# Fitting a nanobody to an anti-sigma factor antagonist

The surface we are looking at belongs to an anti-sigma factor antagonist from Actinomycetes. Its helices and neighbouring loops present a patch of leucine, valine and isoleucine, bordered by acidic and basic side chains, and a nanobody covers it.

The target: MKLTVATTERDDVTIVTVSGEVDVYTAPQLRSALEERIAAGHTAIIVDLQGVGFLDSTGLGVLVGRLKAVKKVDGWLRVVCTNERILRLFGITGLDRVLPIHESVDAALAAGPDDFLEPDVPA

The starting nanobody: QVQLVESGGGMVQPGGSLRLSCAASGFTYTNSISSWVRRAPGKGPEWVSVILEGGDWTSYADSVEGRFTISRDNAKNTLYLQMNSLKPEDTALYYCARLVPPRYEEDITYWGQGTQVTVSS

This is the structural model for those sequences.
């Protein structure tokens, strides 16, 4: 199994830590973990992707689908990502304009509801 | 040799409509992320819209929400952008992009050459 998903709670925030590769074979594992937390009423979520070495369109689909789901119940979903290849994926697709992306879990915890960090891509 | 070719641009009066197309060749679409990006005169690139494989998620920049609709036809390997209620601020060179996420090799992003949209009275 190439994906590990671990869930912890800090105050009222659920932190979902993901390690490995997110693709068509592993994405259901991530989807189920997020769905379970949202269904249980945990709608303030940080998805920590720092341990993720690969993410494809199926993995992106999970993230945006869960963002849509949590927004329907007045929640939020923030992403922690430092992998430049994955950050470029967010930037090229424009999804970083709807998924708040942070450099650390502490930064994501400190953010306000409308705080977005635009990736600073060197020219 | 992948090519993306945009078409459907042109000049239109404010309030008008245009439909952009982006035909792909040399590329079998699967698990890619498709988007429209625009570059207005004197400005950097601005994300307009994205559609994920399977069409179950679409997203739009606030400036175009409710006026633009992204869609795709996987059988024809073609991406579309329906633009309604056009404004002078929509004047830009519109590019389509397809991103195939990397696994073990370099990132692969395909861009077209763009199609010009000009909205003026």
């Amino acid at each position: 199994m190439k994906l590990t998903v671990a869930t912890t709670e800090r105050d009222d925030v659920t932190i979902v830590t993901v390690s490995g590769e997110v693709d068509v074979y592993t994405a259901p594992q991530l989807r189920s973990a997020l769905e379970e937390r949202i269904a249980a009423g945990h709608t303030a979520i940080i998805v920590d992707l720092q341990g993720v070495g690969f993410l494809d369109s199926t993995g992106l689909g999970v993230l945006v689908g869960r963002l849509k789901a949590v927004k329907k119940v007045d929640g939020w979903l923030r992403v922690v990502c430092t992998n430049e290849r994955i950050l470029r994926l967010f930037g090229i697709t424009g999804l970083d304009r709807v998924l708040p992306i942070h450099e650390s879990v502490d930064a994501a915890l400190a953010a306000g509801p409308d705080d977005f960090l635009e990736p600073d891509v060197p020219a | 040799q992948v090519q993306l070719v945009e078409s459907g641009g042109g000049m239109v009066q404010p309030g008008g409509s245009l439909r952009l197309s982006c035909a792909a060749s040399g590329f079998t679409y699967t698990n890619s992320i498709s988007s429209w990006v625009r570059r207005a005169p004197g400005k950097g690139p601005e994300w307009v819209s994205v559609i994920l494989e399977g069409g179950d998620w679409t997203s739009y920049a606030d400036s175009v929400e409710g006026r633009f609709t992204i869609s795709r036809d996987n059988a024809k390997n073609t991406l579309y952008l329906q633009m309604n209620s056009l404004k002078p601020e929509d004047t830009a060179l519109y590019y389509c992009a397809r991103l195939v996420p990397p696994r073990y090799e370099e990132d692969i992003t395909y861009w077209g050459q763009g199609t010009q949209v000009t909205v003026s009275s």

Every structure and outcome here comes from computation, and none has been tested by experiment. Numbering runs sequentially along each chain, without an antibody scheme. Each variant is built on, and compared with, the best design so far, which we call the baseline.

## Ile33 to Pro

Changing Ile33 to Pro in CDR1 gives a poorer predicted binder. The isoleucine rests against the target's Ser57, Leu60, Leu89 and Thr93, whereas the proline variant cannot be placed reliably. Proline may sacrifice that hydrophobic fit or distort the loop, and we keep isoleucine.

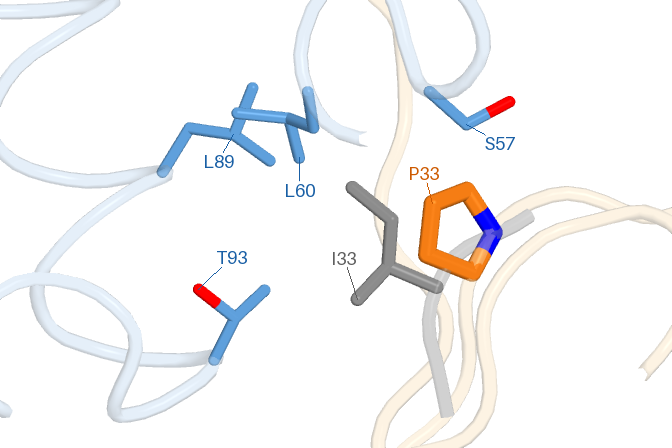
Ile33 to Pro, with the old side chain gray, the new one orange, and target Ser57, Leu60, Leu89 and Thr93 blue. Here and below, any dashes link polar atoms that lie close in one sampled model; the discussion ignores those that don't recur across predictions.

## Ser59 to Thr

With Ser59 to Thr in CDR2, predicted binding is about the same. Serine has no consistent partner, and threonine only grazes the target's Thr93 and Gly94, so an extra methyl seems to add little. The binder's Arg103 also reaches target Met1, but the baseline stands.

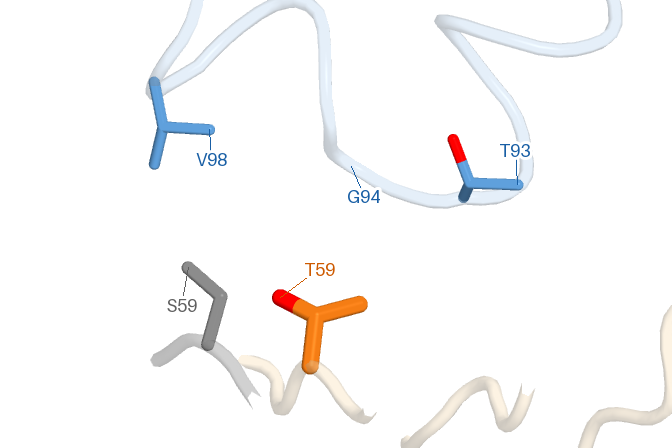
Ser59 to Thr, beside target Thr93, Gly94 and Val98.

## Asp56 to Glu

Taking the binder's Asp56 to Glu in CDR2 makes a better predicted binder. Aspartate has no lasting contact, while glutamate lies against target Gly61 and forms a backbone hydrogen bond with target Lys68. The extra length may help seat the loop.

The binder's Trp57 and Ser59 also gain hydrogen bonds to the backbone of target Thr93, and its Asn31 meets target Asp56, although framework Trp47 leaves target Gly94. We carry Glu56 forward.

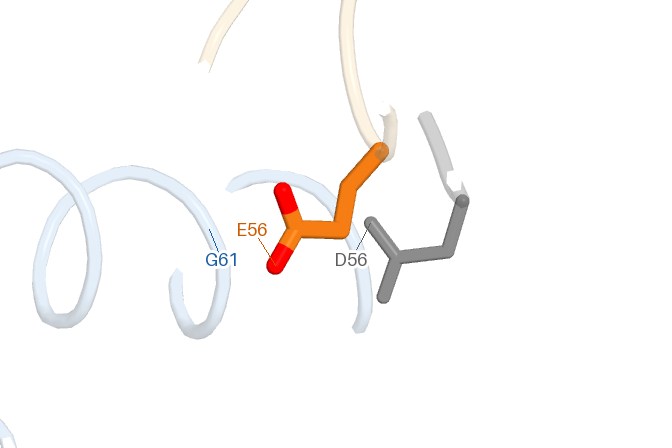
Asp56 to Glu, beside target Gly61.

## Pro101 to Leu and Glu105 to Arg

Two CDR3 substitutions, Pro101 to Leu and Glu105 to Arg, together yield a better predicted binder and a new baseline. Leucine keeps proline's contact with target Asp56 and adds the hydrophobic Leu89. Position 105 retains its backbone hydrogen bond to target Arg85 despite the charge reversal. We cannot credit either substitution alone.

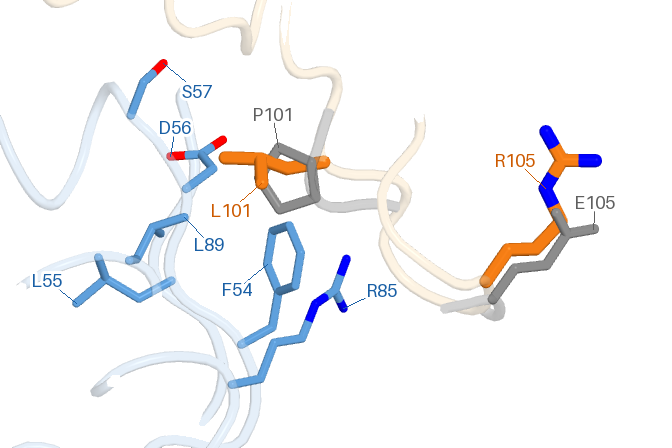
Pro101 to Leu and Glu105 to Arg, with target Phe54, Asp56, Arg85 and Leu89.

## Trp57 to Phe

Trp57 to Phe, in CDR2, is a poorer predicted binder, so tryptophan stays. Both rings contact the target's Val64, Leu95 and Val98, and phenylalanine adds Gly94. But it has no ring NH, and the hydrogen bond to the backbone of target Thr93 disappears, plausibly explaining the decline.

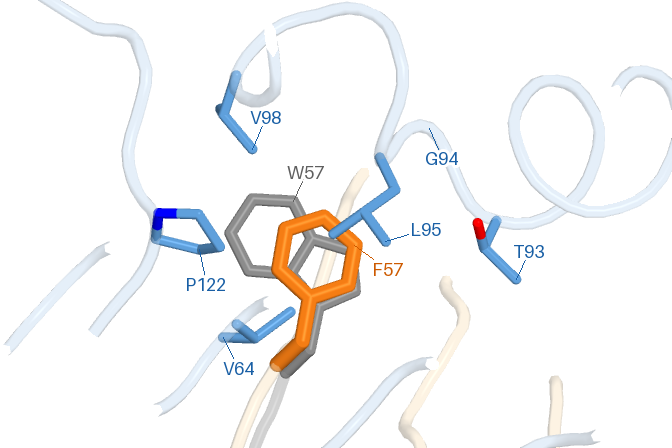
Trp57 to Phe, among target Val64, Thr93, Gly94, Leu95 and Val98.

## Ser32 to Ala

Ser32 to Ala in CDR1 leaves predicted binding essentially level. Either small residue merely brushes target Ser57, suggesting that the hydroxyl contributes little. We keep the baseline.

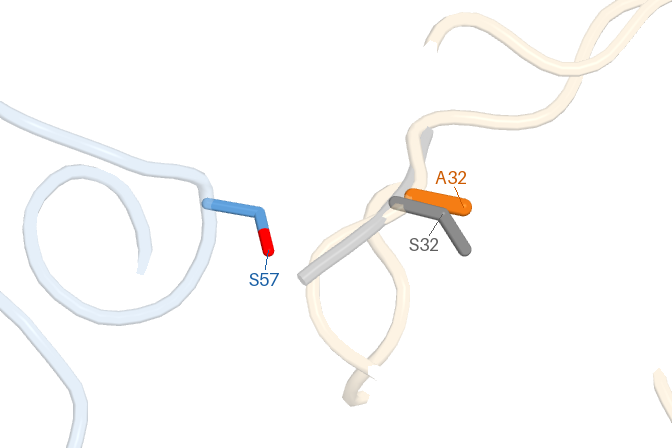
Ser32 to Ala, next to target Ser57.

## Asp107 to Glu

Lengthen Asp107 to Glu in CDR3, and we get a poorer predicted binder. Both acids form salt bridges with the target's Arg85 and Arg88, so the contacts do not explain the difference. Aspartate stays.

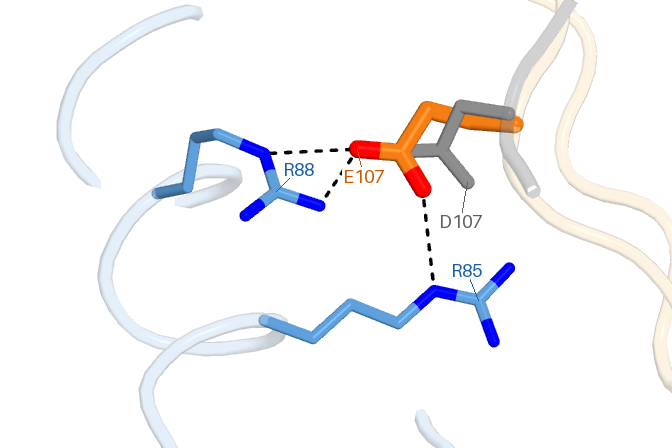
Asp107 to Glu, with target Arg85 and Arg88.

## Ser32 to Gly, Trp57 to Pro and Tyr104 to Phe

The variant combining Ser32 to Gly, Trp57 to Pro and Tyr104 to Phe is a poorer predicted binder and is set aside. Proline touches target Gly61 and Val64 but gives up Leu95, Val98 and the hydrogen bond to Thr93. Positions 32 and 104 lose faint contacts with target Ser57 and Glu21, respectively.

The nanobody also shifts, bringing its Trp47 onto target Thr93 and Gly94 and breaking the bond from its Glu56 to target Lys68. Losing Trp57 is a likely contributor, though this variant does not isolate it.

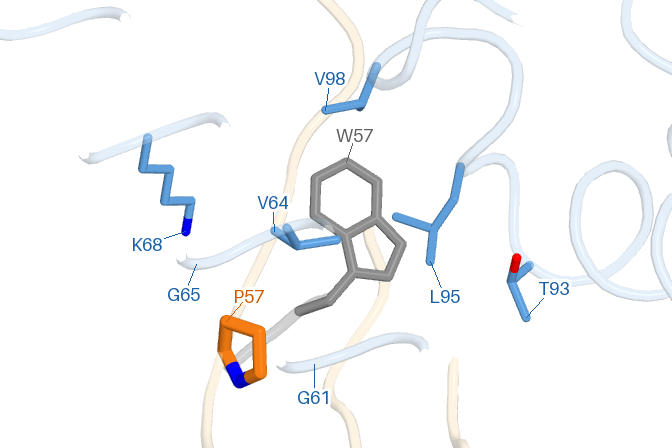
Trp57 to Pro, with target Gly61, Val64, Lys68, Thr93, Leu95 and Val98.

## Arg103 to Trp

Arg103 to Trp in CDR3 produces a far poorer predicted binder. Arginine lies against target Phe54 and forms salt bridges with Glu21 and Asp23. With tryptophan, no dependable pose emerges, perhaps because the broad, rigid ring fits badly where a flexible chain sat. The baseline holds.

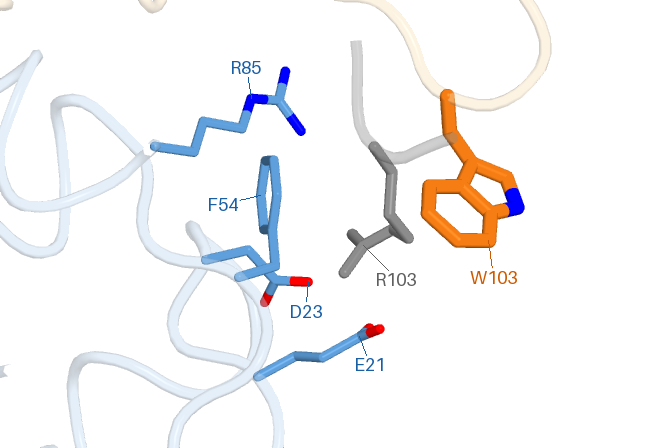
Arg103 to Trp, laid onto the earlier design's pose, with target Glu21, Asp23, Phe54 and Arg85.

## Leu101 to Asp

Switching Leu101 to Asp gives a far poorer predicted binder, which we drop. Leucine contacts the target's Asp56 and Leu89, while the variant has no trustworthy placement. A carboxylate between another acid and a hydrophobic side chain would probably be both repelled and poorly solvated.

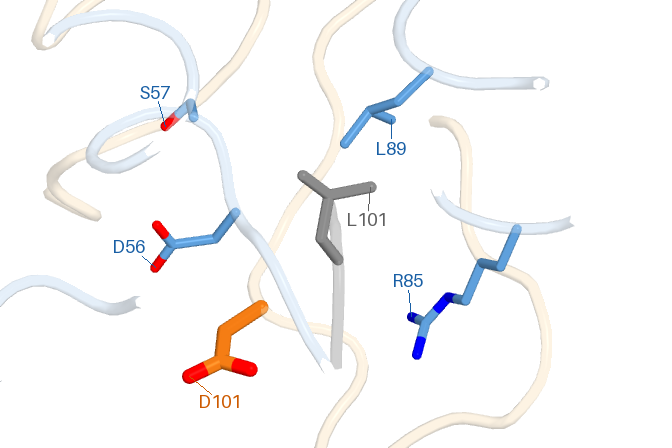
Leu101 to Asp, laid onto the earlier design's pose, with target Asp56, Ser57, Arg85 and Leu89.

## Trp57 to Ser, Tyr104 to His and Arg105 to Leu

Together, Trp57 to Ser, Tyr104 to His and Arg105 to Leu make a poorer predicted binder, and none is kept. Serine holds none of tryptophan's contacts, and histidine loses the light touch on target Glu21. Leucine preserves the backbone bond to target Arg85.

Again the nanobody moves, its Trp47 settling onto target Thr93 and Gly94 as its Glu56 releases target Lys68. This suggests that Trp57 helps set the pose, although position 104 changes in both shifted variants too.

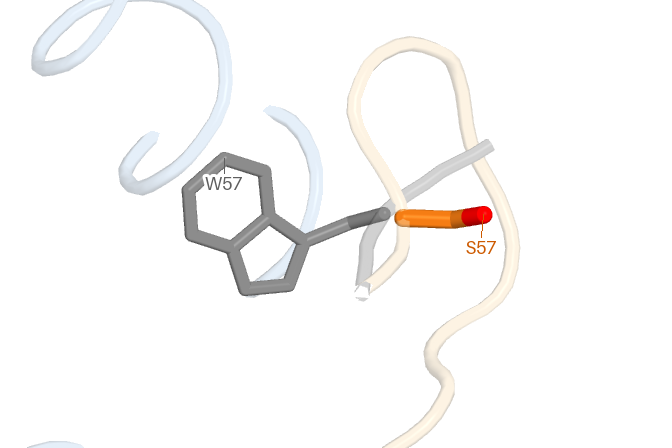
Trp57 to Ser, with the old binder laid onto the new pose and no target residue close enough to draw.

## Glu53 to Ala

Trimming Glu53 to Ala in CDR2 results in a better predicted binder. Glutamate only skims target Ser57, whereas alanine makes a backbone hydrogen bond to it. The smaller, neutral side chain may let the main chain come closer. Ala53 joins the baseline.

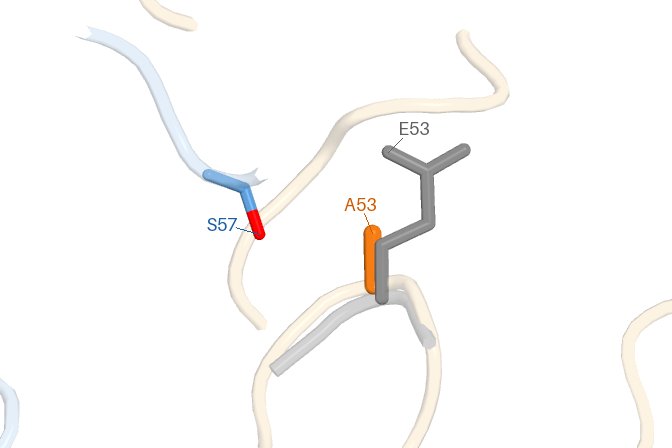
Glu53 to Ala, beside target Ser57.

## Ser59 to His

With Ser59 to His we have a better predicted binder, and we keep it. Serine hardly reaches the target's Thr93, Gly94 and Arg97, but histidine sits against the first two. Its ring seems to span a gap that serine and threonine leave open. The binder's Asn31 also gains a hydrogen bond to the backbone of target Thr58.

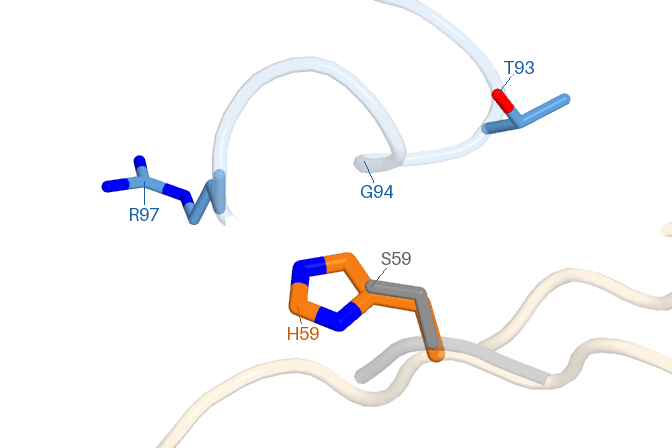
Ser59 to His, with target Thr93, Gly94 and Arg97.

## Ser32 to Asp, Leu101 to Pro and Pro102 to Met

Combining Ser32 to Asp, Leu101 to Pro and Pro102 to Met gives a better predicted binder, and all three go forward. Asp32 makes a backbone hydrogen bond to target Ser57, where serine has no stable contact. Position 101 still meets target Phe54, Asp56 and Leu89, and position 102 keeps its backbone bond to target Arg85.

The binder's Asn31 trades its bonds to target Thr58 for a bond between its main chain and that of target Ser57. Its Ile33 gains contact with target Leu89, and its Asp107 a salt bridge with target Arg88. The loops may be settling together, and we cannot divide the credit here.

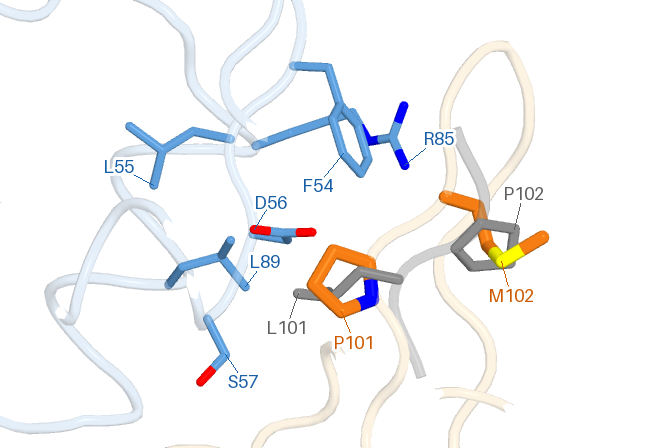
Leu101 to Pro and Pro102 to Met, with target Phe54, Asp56, Ser57, Arg85 and Leu89.

## Val50 to Tyr and Trp57 to Phe

Pairing Val50 to Tyr with Trp57 to Phe in CDR2 yields a poorer predicted binder, so neither stays. Tyrosine contacts target Ile92 instead of Thr93, and phenylalanine again lacks the bond to that threonine's backbone. The binder's Ile33 and Glu56 lose target Leu89 and Gly61, respectively. Since Phe57 is already unfavorable alone, tyrosine's own effect remains uncertain.

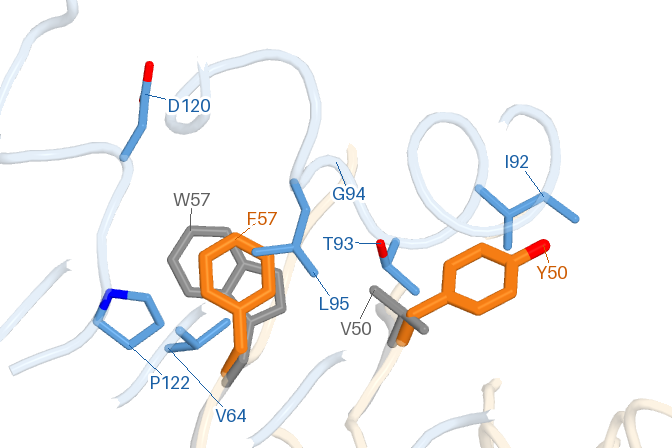
Val50 to Tyr and Trp57 to Phe, with target Val64, Ile92, Thr93, Gly94 and Leu95.

## Pro101 to Leu

Pro101 to Leu, now on its own, is a far poorer predicted binder, and proline stays. Both residues contact target Phe54, Asp56 and Leu89. The losses appear in CDR1, where Asn31 gives up hydrogen bonds to target Asp56 and Ser57, and Asp32 its bond to that serine.

Recall that this same substitution was part of an earlier improvement, with proline next door at 102. With methionine there, the loop may depend on Pro101 for rigidity.

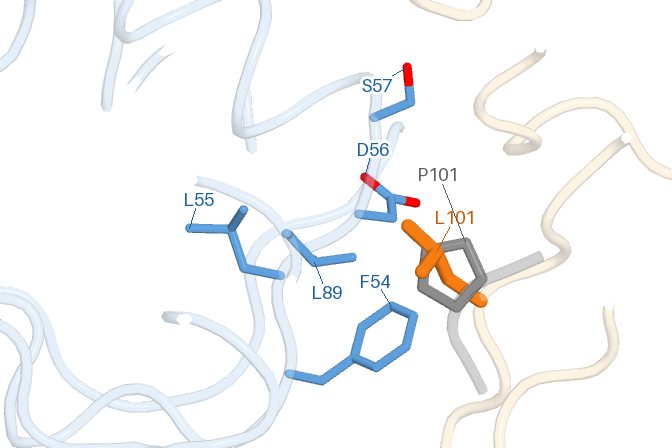
Pro101 to Leu, with target Phe54, Leu55, Asp56, Ser57 and Leu89.

## Arg103 to Met

Arg103 to Met makes a roughly equal predicted binder, leaving the baseline in place. Methionine stays against target Glu21 and Phe54 but loses Met1 and the salt bridges to Glu21 and Asp23. Set beside the tryptophan result, this suggests that a slender, flexible shape matters more here than charge.

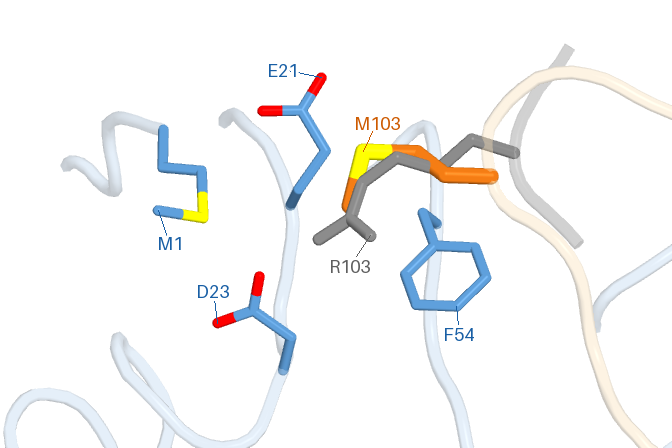
Arg103 to Met, with target Met1, Glu21, Asp23 and Phe54.

## What this target wants from a binder

The best design overall carries Ser32 to Asp, Glu53 to Ala, Asp56 to Glu, Ser59 to His, Pro102 to Met and Glu105 to Arg. It is a far better predicted binder than the start, with a confidently modelled interface.

Its sequence: QVQLVESGGGMVQPGGSLRLSCAASGFTYTNDISSWVRRAPGKGPEWVSVILAGGEWTHYADSVEGRFTISRDNAKNTLYLQMNSLKPEDTALYYCARLVPMRYREDITYWGQGTQVTVSS

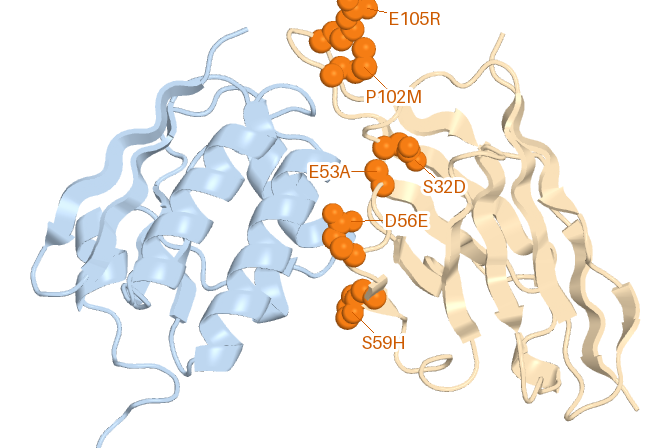
The whole final complex, with the target pale blue, the binder pale orange and side chains that differ from the start as orange spheres.

In CDR2, the predictions favor tryptophan at 57, which covers target Val64, Leu95 and Val98 while bonding to the backbone of Thr93. Around it, they favor a small residue at 53, the longer acid at 56 and histidine's reach at 59. In CDR1, the favored arrangement has hydrophobic Ile33 against target Leu89 and Thr93, with Asn31 and Asp32 making backbone bonds to target Ser57.

In CDR3, they favor proline at 101 when methionine follows, a long, flexible chain at 103 against target Phe54, and the shorter acid at 107 facing target Arg85 and Arg88. Positions 102 and 105 hold that Arg85 through backbone bonds with every side chain tried.

The predictions argue against proline at 33, a smaller residue at 57, an acid at 101, a bulky ring at 103 and glutamate at 107.